Engineer: The target is the regulatory protein RecX from a Gemmatimonadota bacterium: MPDAKTPRHIHTNRSAKADYLACKEILSGSKNSAETTCMDRSTKADFLAIRAFFCGRLYDAETICKVLVEEDLMDLVFESSFVKQLIQQGREKGIQQVREQRERGYAIKNIITVLEIRFDLHESEHLSARLATITDLQRLKQLHRAAIQVSSLEAFEQALDA

The starting minibinder is: SIEELKALIAEFSGYIRILKEEIKEAGDRPELAEERKNLKTLLRFAKRVRRELKKNLKAAEAQ

The predicted pose of the binder on its target:
Amino acid sequence: MPDAKTPRHIHTNRSAKADYLACKEILSGSKNSAETTCMDRSTKADFLAIRAFFCGRLYDAETICKVLVEEDLMDLVFESSFVKQLIQQGREKGIQQVREQRERGYAIKNIITVLEIRFDLHESEHLSARLATITDLQRLKQLHRAAIQVSSLEAFEQALDA
Amino acid sequence: SIEELKALIAEFSGYIRILKEEIKEAGDRPELAEERKNLKTLLRFAKRVRRELKKNLKAAEAQ
């Protein structure tokens, strides 16, 4: 069970409380003003998100998040077109990284298969581990051509070390 | 109020100025390419918000 003894009015960290109140004034202080009442919700969300971004230049993310949560502004922030675009960019980058990892895995498997067939290679774990350290897909493609072209396993290992 | 609208427009004009400078400072550096793209996106939305504030100011001044 959490302990409810956390002090609520102790001011030993005066700058932290001052930071919270300043951040609250910026993010929530014009919430009900006539100037923003006529904006549609998407524009209000972008207004808030832009202010939050610039608050991040002055205050830490924990302070900003506390204000957004306590003032019930988190849902509005996530309606911002800017915030939505950042989230979508993260998803697209993650999908690209998984695709690239899969392509590298196939390239390594193809290299090992060629060497197994050509040179009667029985244990490939050492070579697979060395090939797995190569992050550049173009380098792995060059090594695939080398696996087809070299005259010996030793010659391939020299190409791998080059 | 008209005074509050003018203050908000000035605030967002300041944001726009800062974003333009940061985009210029990031330049073509590859390690900052994602940040530069995000700053350009934020600049576009900050300009849209300022435009809406200016529209509200014109409406208020016409009353």
């Amino acid at each position: 069970m959490p302990d409810a003894k956390t002090p609520r009015h102790i001011h030993t960290n005066r700058s932290a409380k001052a930071d919270y109140l300043a951040c609250k004034e910026i993010l929530s202080g014009s919430k009900n003003s006539a100037e923003t009442t006529c904006m549609d919700r998407s524009t209000k969300a972008d207004f808030l998100a832009i202010r939050a971004f610039f608050c991040g230049r002055l205050y830490d993310a924990e302070t900003i998040c506390k204000v957004l949560v306590e003032e019930d502004l988190m849902d509005l922030v996530f309606e911002s077109s800017f915030v939505k675009q950042l989230i979508q960019q993260g998803r697209e980058k993650g999908i690209q990284q998984v695709r690239e990892q899969r392509e590298r895995g196939y390239a390594i498997k193809n290299i090992i298969t060629v060497l197994e067939i050509r040179f009667d290679l029985h244990e490939s774990e050492h070579l697979s581990a060395r090939l797995a350290t190569i992050t550049d897909l173009q380098r792995l493609k060059q090594l695939h051509r080398a696996a087809i072209q070299v005259s010996s396993l030793e010659a391939f290992e020299q190409a791998l070390d080059a | 109020s008209i005074e509050e609208l003018k203050a908000l427009i000035a605030e967002f004009s300041g944001y726009i100025r800062i974003l333009k400078e940061e985009i210029k400072e990031a330049g073509d550096r590859p390690e900052l390419a994602e940040e530069r793209k995000n700053l350009k996106t934020l600049l576009r939305f900050a300009k849209r918000v300022r435009r809406e504030l200016k529209k509200n100011l014109k409406a208020a001044e016409a009353q």

Analyst: All structures and binding effects discussed here are predicted, not measured.

Engineer: Binder F12 lies against target F47 and I50, and binder E22 forms a salt bridge with target R57. Explain what F12->Y with E22->Q does to binding.

Analyst: The pair impairs predicted binding. Y12 keeps those contacts and hydrogen-bonds to the F47 backbone, while Q22 hydrogen-bonds to R57. Losing the charge pair may be the cost, but neither mutation is isolated.

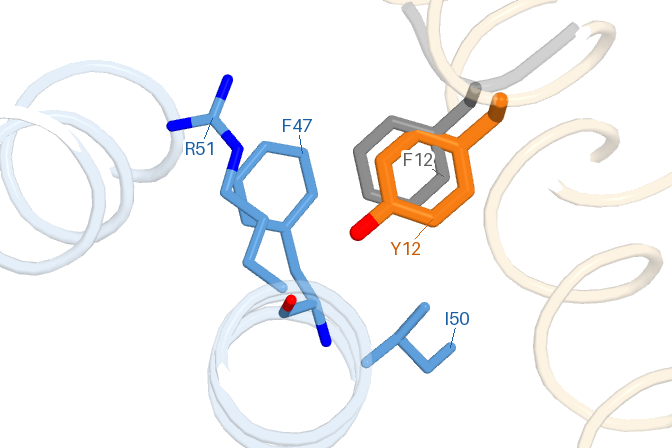
Binder F12->Y beside target F47, I50 and R51, with the old side chain gray, the new one orange and target residues blue. The close-ups each come from a single predicted structure, whose polar contacts are dashed; the text counts only contacts that most of the models share.

Engineer: Would E22->K, at that same salt bridge, leave the binder binding any differently from the incumbent, our best design so far?

Analyst: Yes, far more weakly in the prediction, with no reliable bound arrangement. Lysine probably repels target R57 where glutamate attracts it.

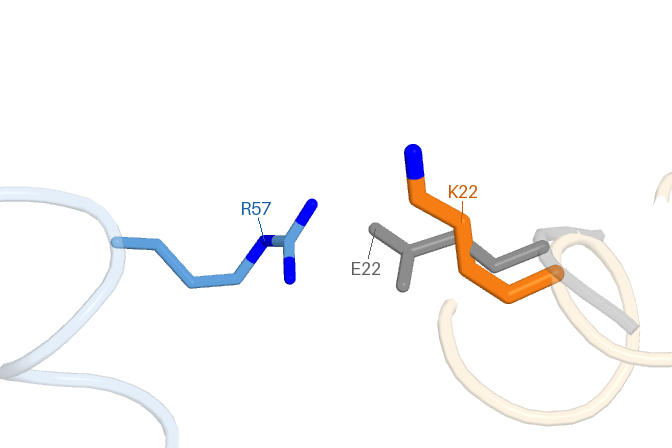
Binder E22->K with target R57.

Engineer: Binder V49, in helix 2, rests on target D46 and F47. Tell me whether V49->M affects binding.

Analyst: It seems to: computed binding weakens. Methionine touches the same residues, but contacts elsewhere shift, and binder L8 loses target F47. The longer side chain may disturb how the helices sit.

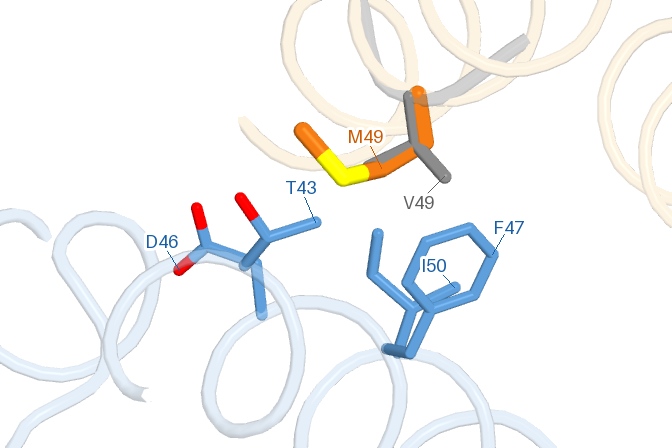
Binder V49->M near target T43, D46, F47 and I50, with the old binder overlaid on the new pose.

Engineer: Binder E4 sits against the like-charged target E35, and binder I18 against target F54. Explain what E4->M with I18->L does.

Analyst: Predicted binding is essentially unchanged, so the incumbent stays. L18 retains F54, and M4 only grazes target T36. Any relief from repulsion may be offset by lost packing on target E35 and M39.

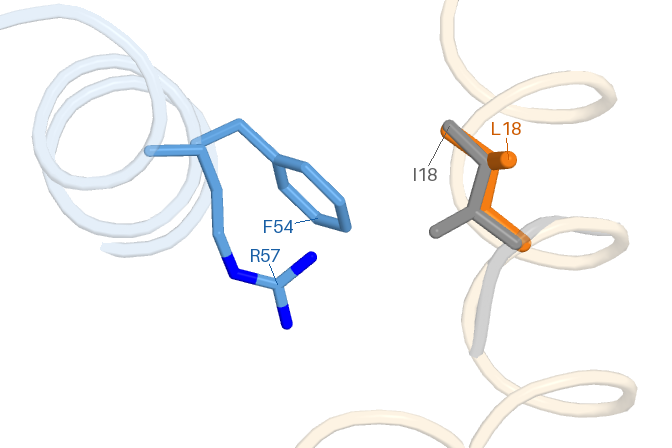
Binder I18->L with target F54 and R57.

Engineer: Binder L5 touches target E35, and binder E22 pairs with target R57. Would L5->A with E22->A make it bind any differently?

Analyst: Yes, more weakly, as modelled. Neither alanine holds a steady target contact. That fits a useful salt bridge at position 22, though shortening L5 could also contribute.

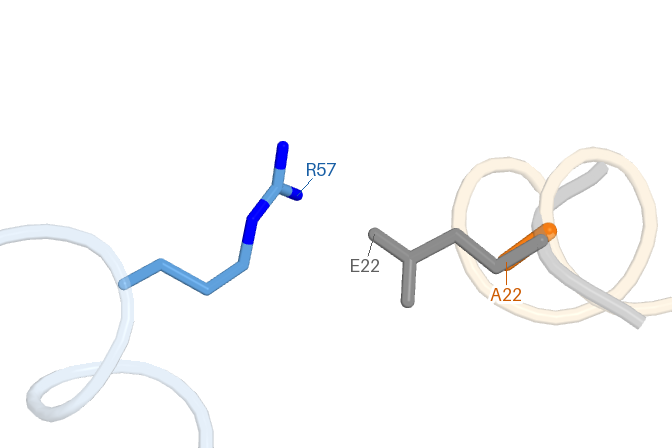
Binder E22->A with target R57.

Engineer: Binder E34, in helix 2, forms a salt bridge with target K93. Tell me whether E34->P affects binding.

Analyst: It doesn't appear to in the prediction. Proline makes no lasting target contact, which suggests this bridge is dispensable.

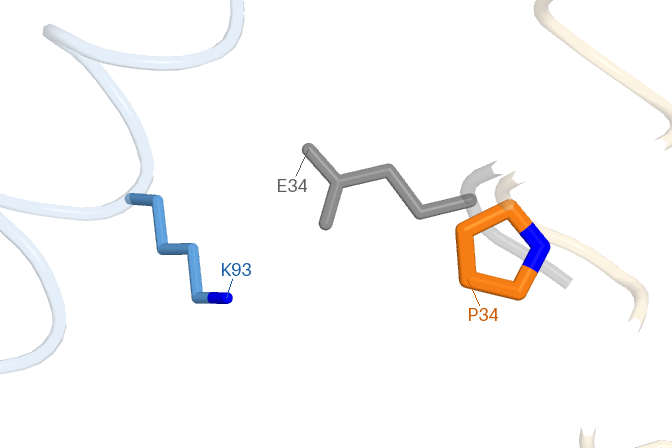
Binder E34->P with target K93.

Engineer: In helix 1, binder L5 touches target E35, and binder F12 touches target F47 and I50. Explain what L5->M with F12->Y does.

Analyst: It enhances predicted binding, and this variant becomes the incumbent. M5 reaches target T37, and Y12 adds a hydrogen bond to the F47 backbone. Binder E4 leaves E35 to hydrogen-bond with target S33 and T36. These contacts may all help, but this comparison cannot divide the credit.

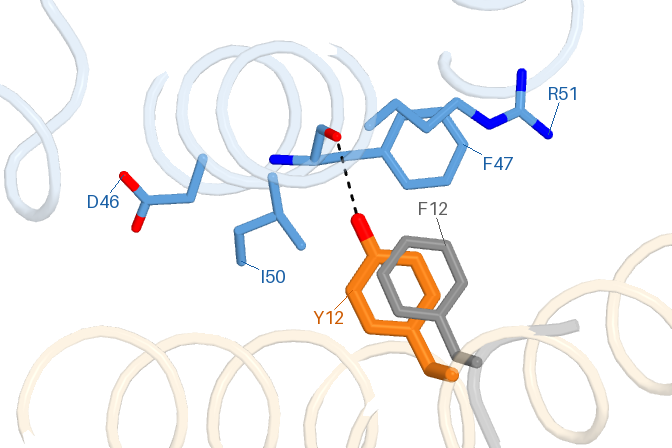
Binder F12->Y with target D46, F47, I50 and R51.

Engineer: Binder E11 forms a salt bridge with target R51, and binder L53 leans on target M39. Would E11->W with L53->N change binding?

Analyst: Yes, predicted binding is far weaker, and no dependable pose emerges. Removing a charge pair and a hydrophobic contact together may be too much.

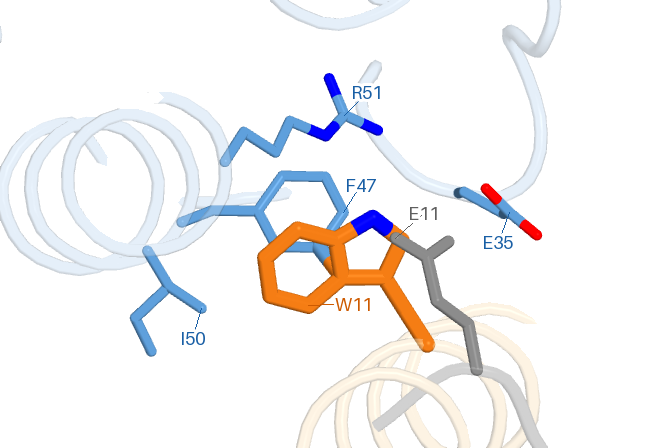
Binder E11->W with target E35, F47, I50 and R51.

Engineer: Binder L19 lies on target F54. Tell me whether L19->N affects binding when combined with E11->F, at the bridge to target R51.

Analyst: It seems to: modelled binding weakens sharply, again without a trustworthy pose. Both variants that replace E11 also make a contacting leucine polar, so the bridge alone cannot be blamed.

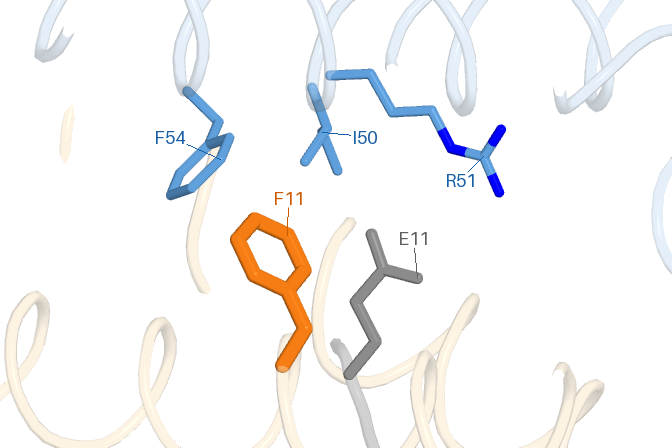
Binder E11->F with target I50, R51 and F54.

Engineer: Binder M5 now touches target T37. Explain what the reversion M5->L does.

Analyst: It impairs predicted binding, so M5 stays. Leucine finds no steady contact, and binder N56 loses a hydrogen bond to the backbone of target C38. This isolates a benefit of methionine alongside Y12, perhaps from its longer, flexible reach.

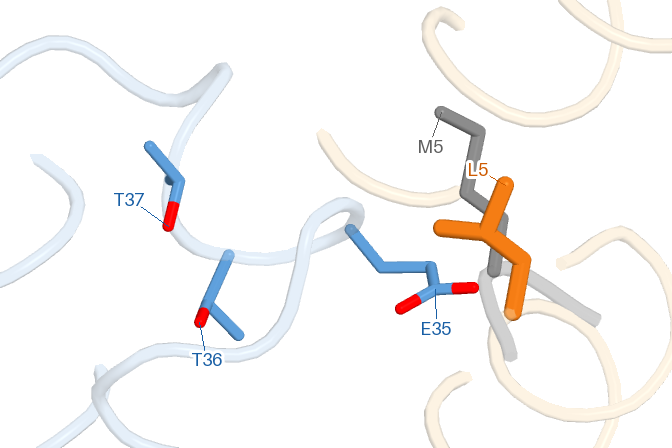
Binder M5->L with target E35, T36 and T37.

Engineer: Binder I18 rests on target F54. Would I18->W bind any differently from the incumbent?

Analyst: No, essentially no differently in the prediction, and it is not kept. Tryptophan covers target F54 and R57, while binder E22 loses its bridge to R57. The new packing may compensate for that loss.

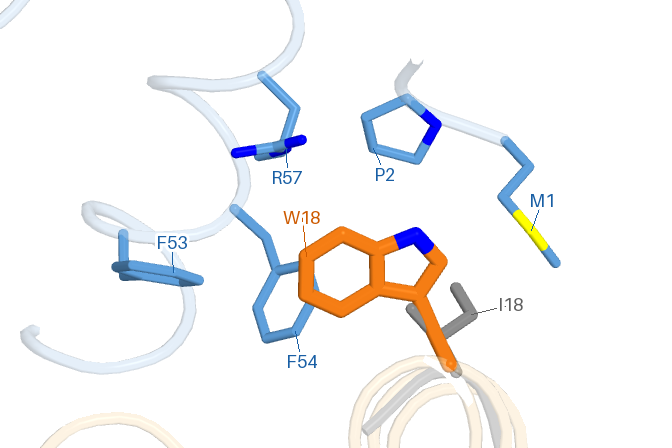
Binder I18->W with target residues including F53, F54 and R57.

Engineer: Binder L42 nestles among target I50, F53 and F82. Tell me whether L42->W affects binding.

Analyst: It seems to: computed binding weakens greatly. Tryptophan keeps those partners and adds target L86, but binder S1, E4 and K37 lose contacts. The large ring may fit this patch only by displacing the binder.

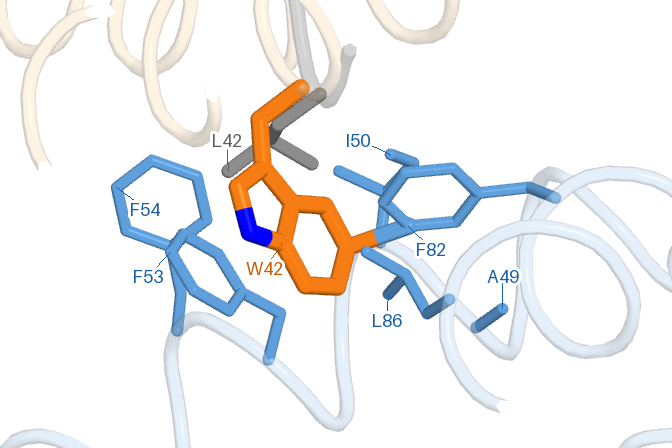
Binder L42->W with target residues including I50, F53, F82 and L86.

Engineer: Binder F45, in helix 2, lies against target S81 and F82. Explain what F45->S does.

Analyst: It enhances predicted binding and is carried forward. Serine touches and hydrogen-bonds to target D46. Binder E34, K37 and N38 gain packing on target Q89, Q85 and F82, respectively, although binder S1 and E4 lose hydrogen bonds. A small polar residue probably suits the aspartate and lets this helix settle.

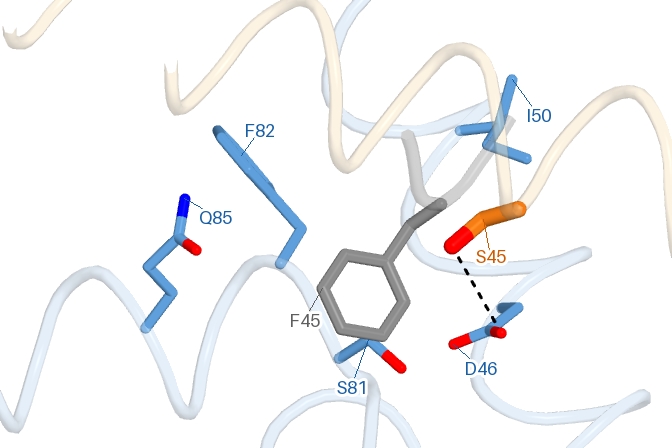
Binder F45->S with target D46, I50, S81, F82 and Q85.

Engineer: In this incumbent, binder E4 is back against the like-charged target E35. Would E4->K make it bind any differently?

Analyst: No, predicted binding is about the same, so E4 stays. Lysine touches E35 without forming a salt bridge, and charge here seems to matter little.

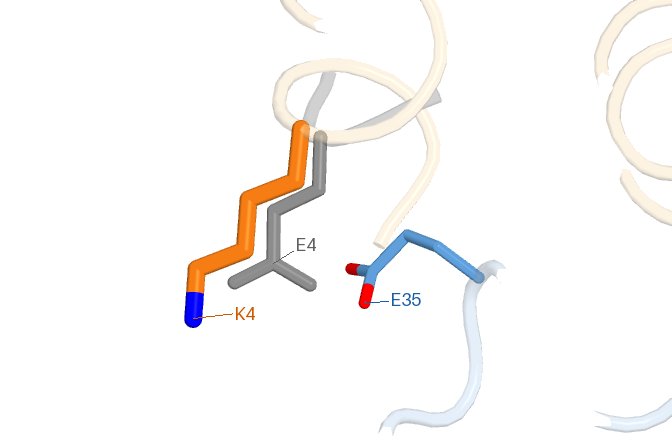
Binder E4->K with target E35.

Engineer: Binder Y12 touches target F47 and I50 and hydrogen-bonds to the F47 backbone, while binder K37 touches target Q85. Tell me whether Y12->F with K37->E affects binding.

Analyst: It doesn't appear to, as modelled, and the incumbent stands. F12 keeps the packing without the hydrogen bond, and E37 bonds to Q85 through its own backbone. The tyrosine hydroxyl looks optional, unless the two mutations offset each other.

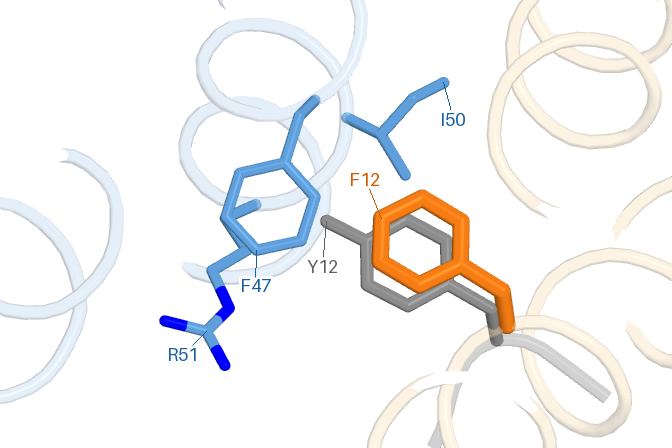
Binder Y12->F with target F47, I50 and R51.

Engineer: Binder Y15 spans target I50 and F54. Explain what Y15->K does.

Analyst: It impairs predicted binding. Lysine retains F54 but loses I50, and binder S45 loses its hydrogen bond to target D46. A slender, charged chain probably covers this hydrophobic surface less well than a ring.

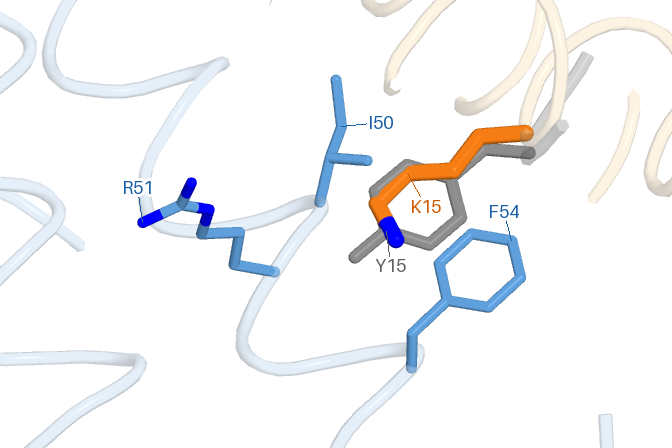
Binder Y15->K with target I50, R51 and F54.

Engineer: Binder V49 still rests on target D46 and F47. Would V49->M change how the present incumbent binds?

Analyst: Yes, it is predicted to bind far more weakly. Methionine additionally reaches target T43 and I50, but binder S45 loses its hydrogen bond to D46, and binder K37 and T41 lose packing on target Q85 and S81. As before, extra bulk may unseat neighboring contacts.

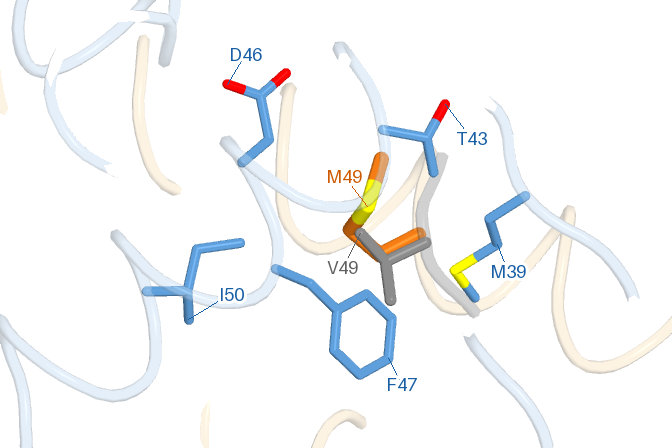
Binder V49->M with target M39, T43, D46, F47 and I50.

Engineer: Which design is best overall?

Analyst: The one carrying L5->M, F12->Y and F45->S. It is predicted to bind far better than the start, with a confidently modelled interface: SIEEMKALIAEYSGYIRILKEEIKEAGDRPELAEERKNLKTLLRSAKRVRRELKKNLKAAEAQ

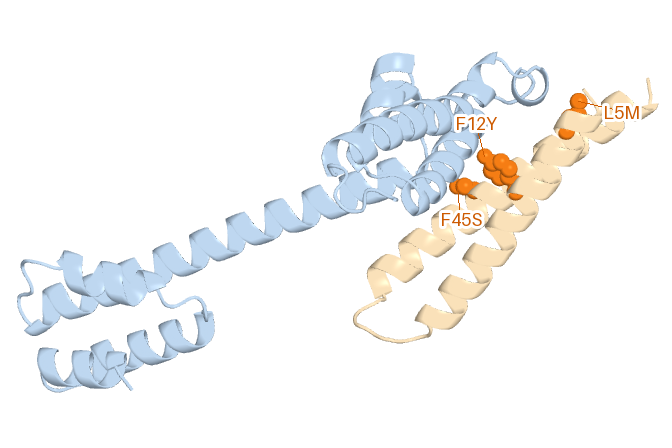
The final complex, with the target pale blue, the binder pale orange and side chains that differ from the start as orange spheres.

Engineer: What does this target want from a binder?

Analyst: The predictions favor hydrophobic cover for target F47, I50, F53, F54 and F82. Binder helix 1 supplies aromatic rings at 12 and 15, flanked by L8, I18 and L19, and does better with methionine than leucine at 5. Helix 2 favors modest sizes: leucine at 42, valine at 49, and a small hydrogen-bonding serine at 45, facing target D46.

Around that core, they favor binder E22 opposite target R57. Keeping binder E11 opposite target R51 also looks prudent, as does keeping binder L19 and L53, though that evidence comes only from paired mutations. Binder positions 4, 18 and 34 tolerate the replacements tried.

The predictions argue against lysine at binder 15 or 22, tryptophan at 42 and methionine at 49. A larger side chain can touch more of this target and still lower predicted binding.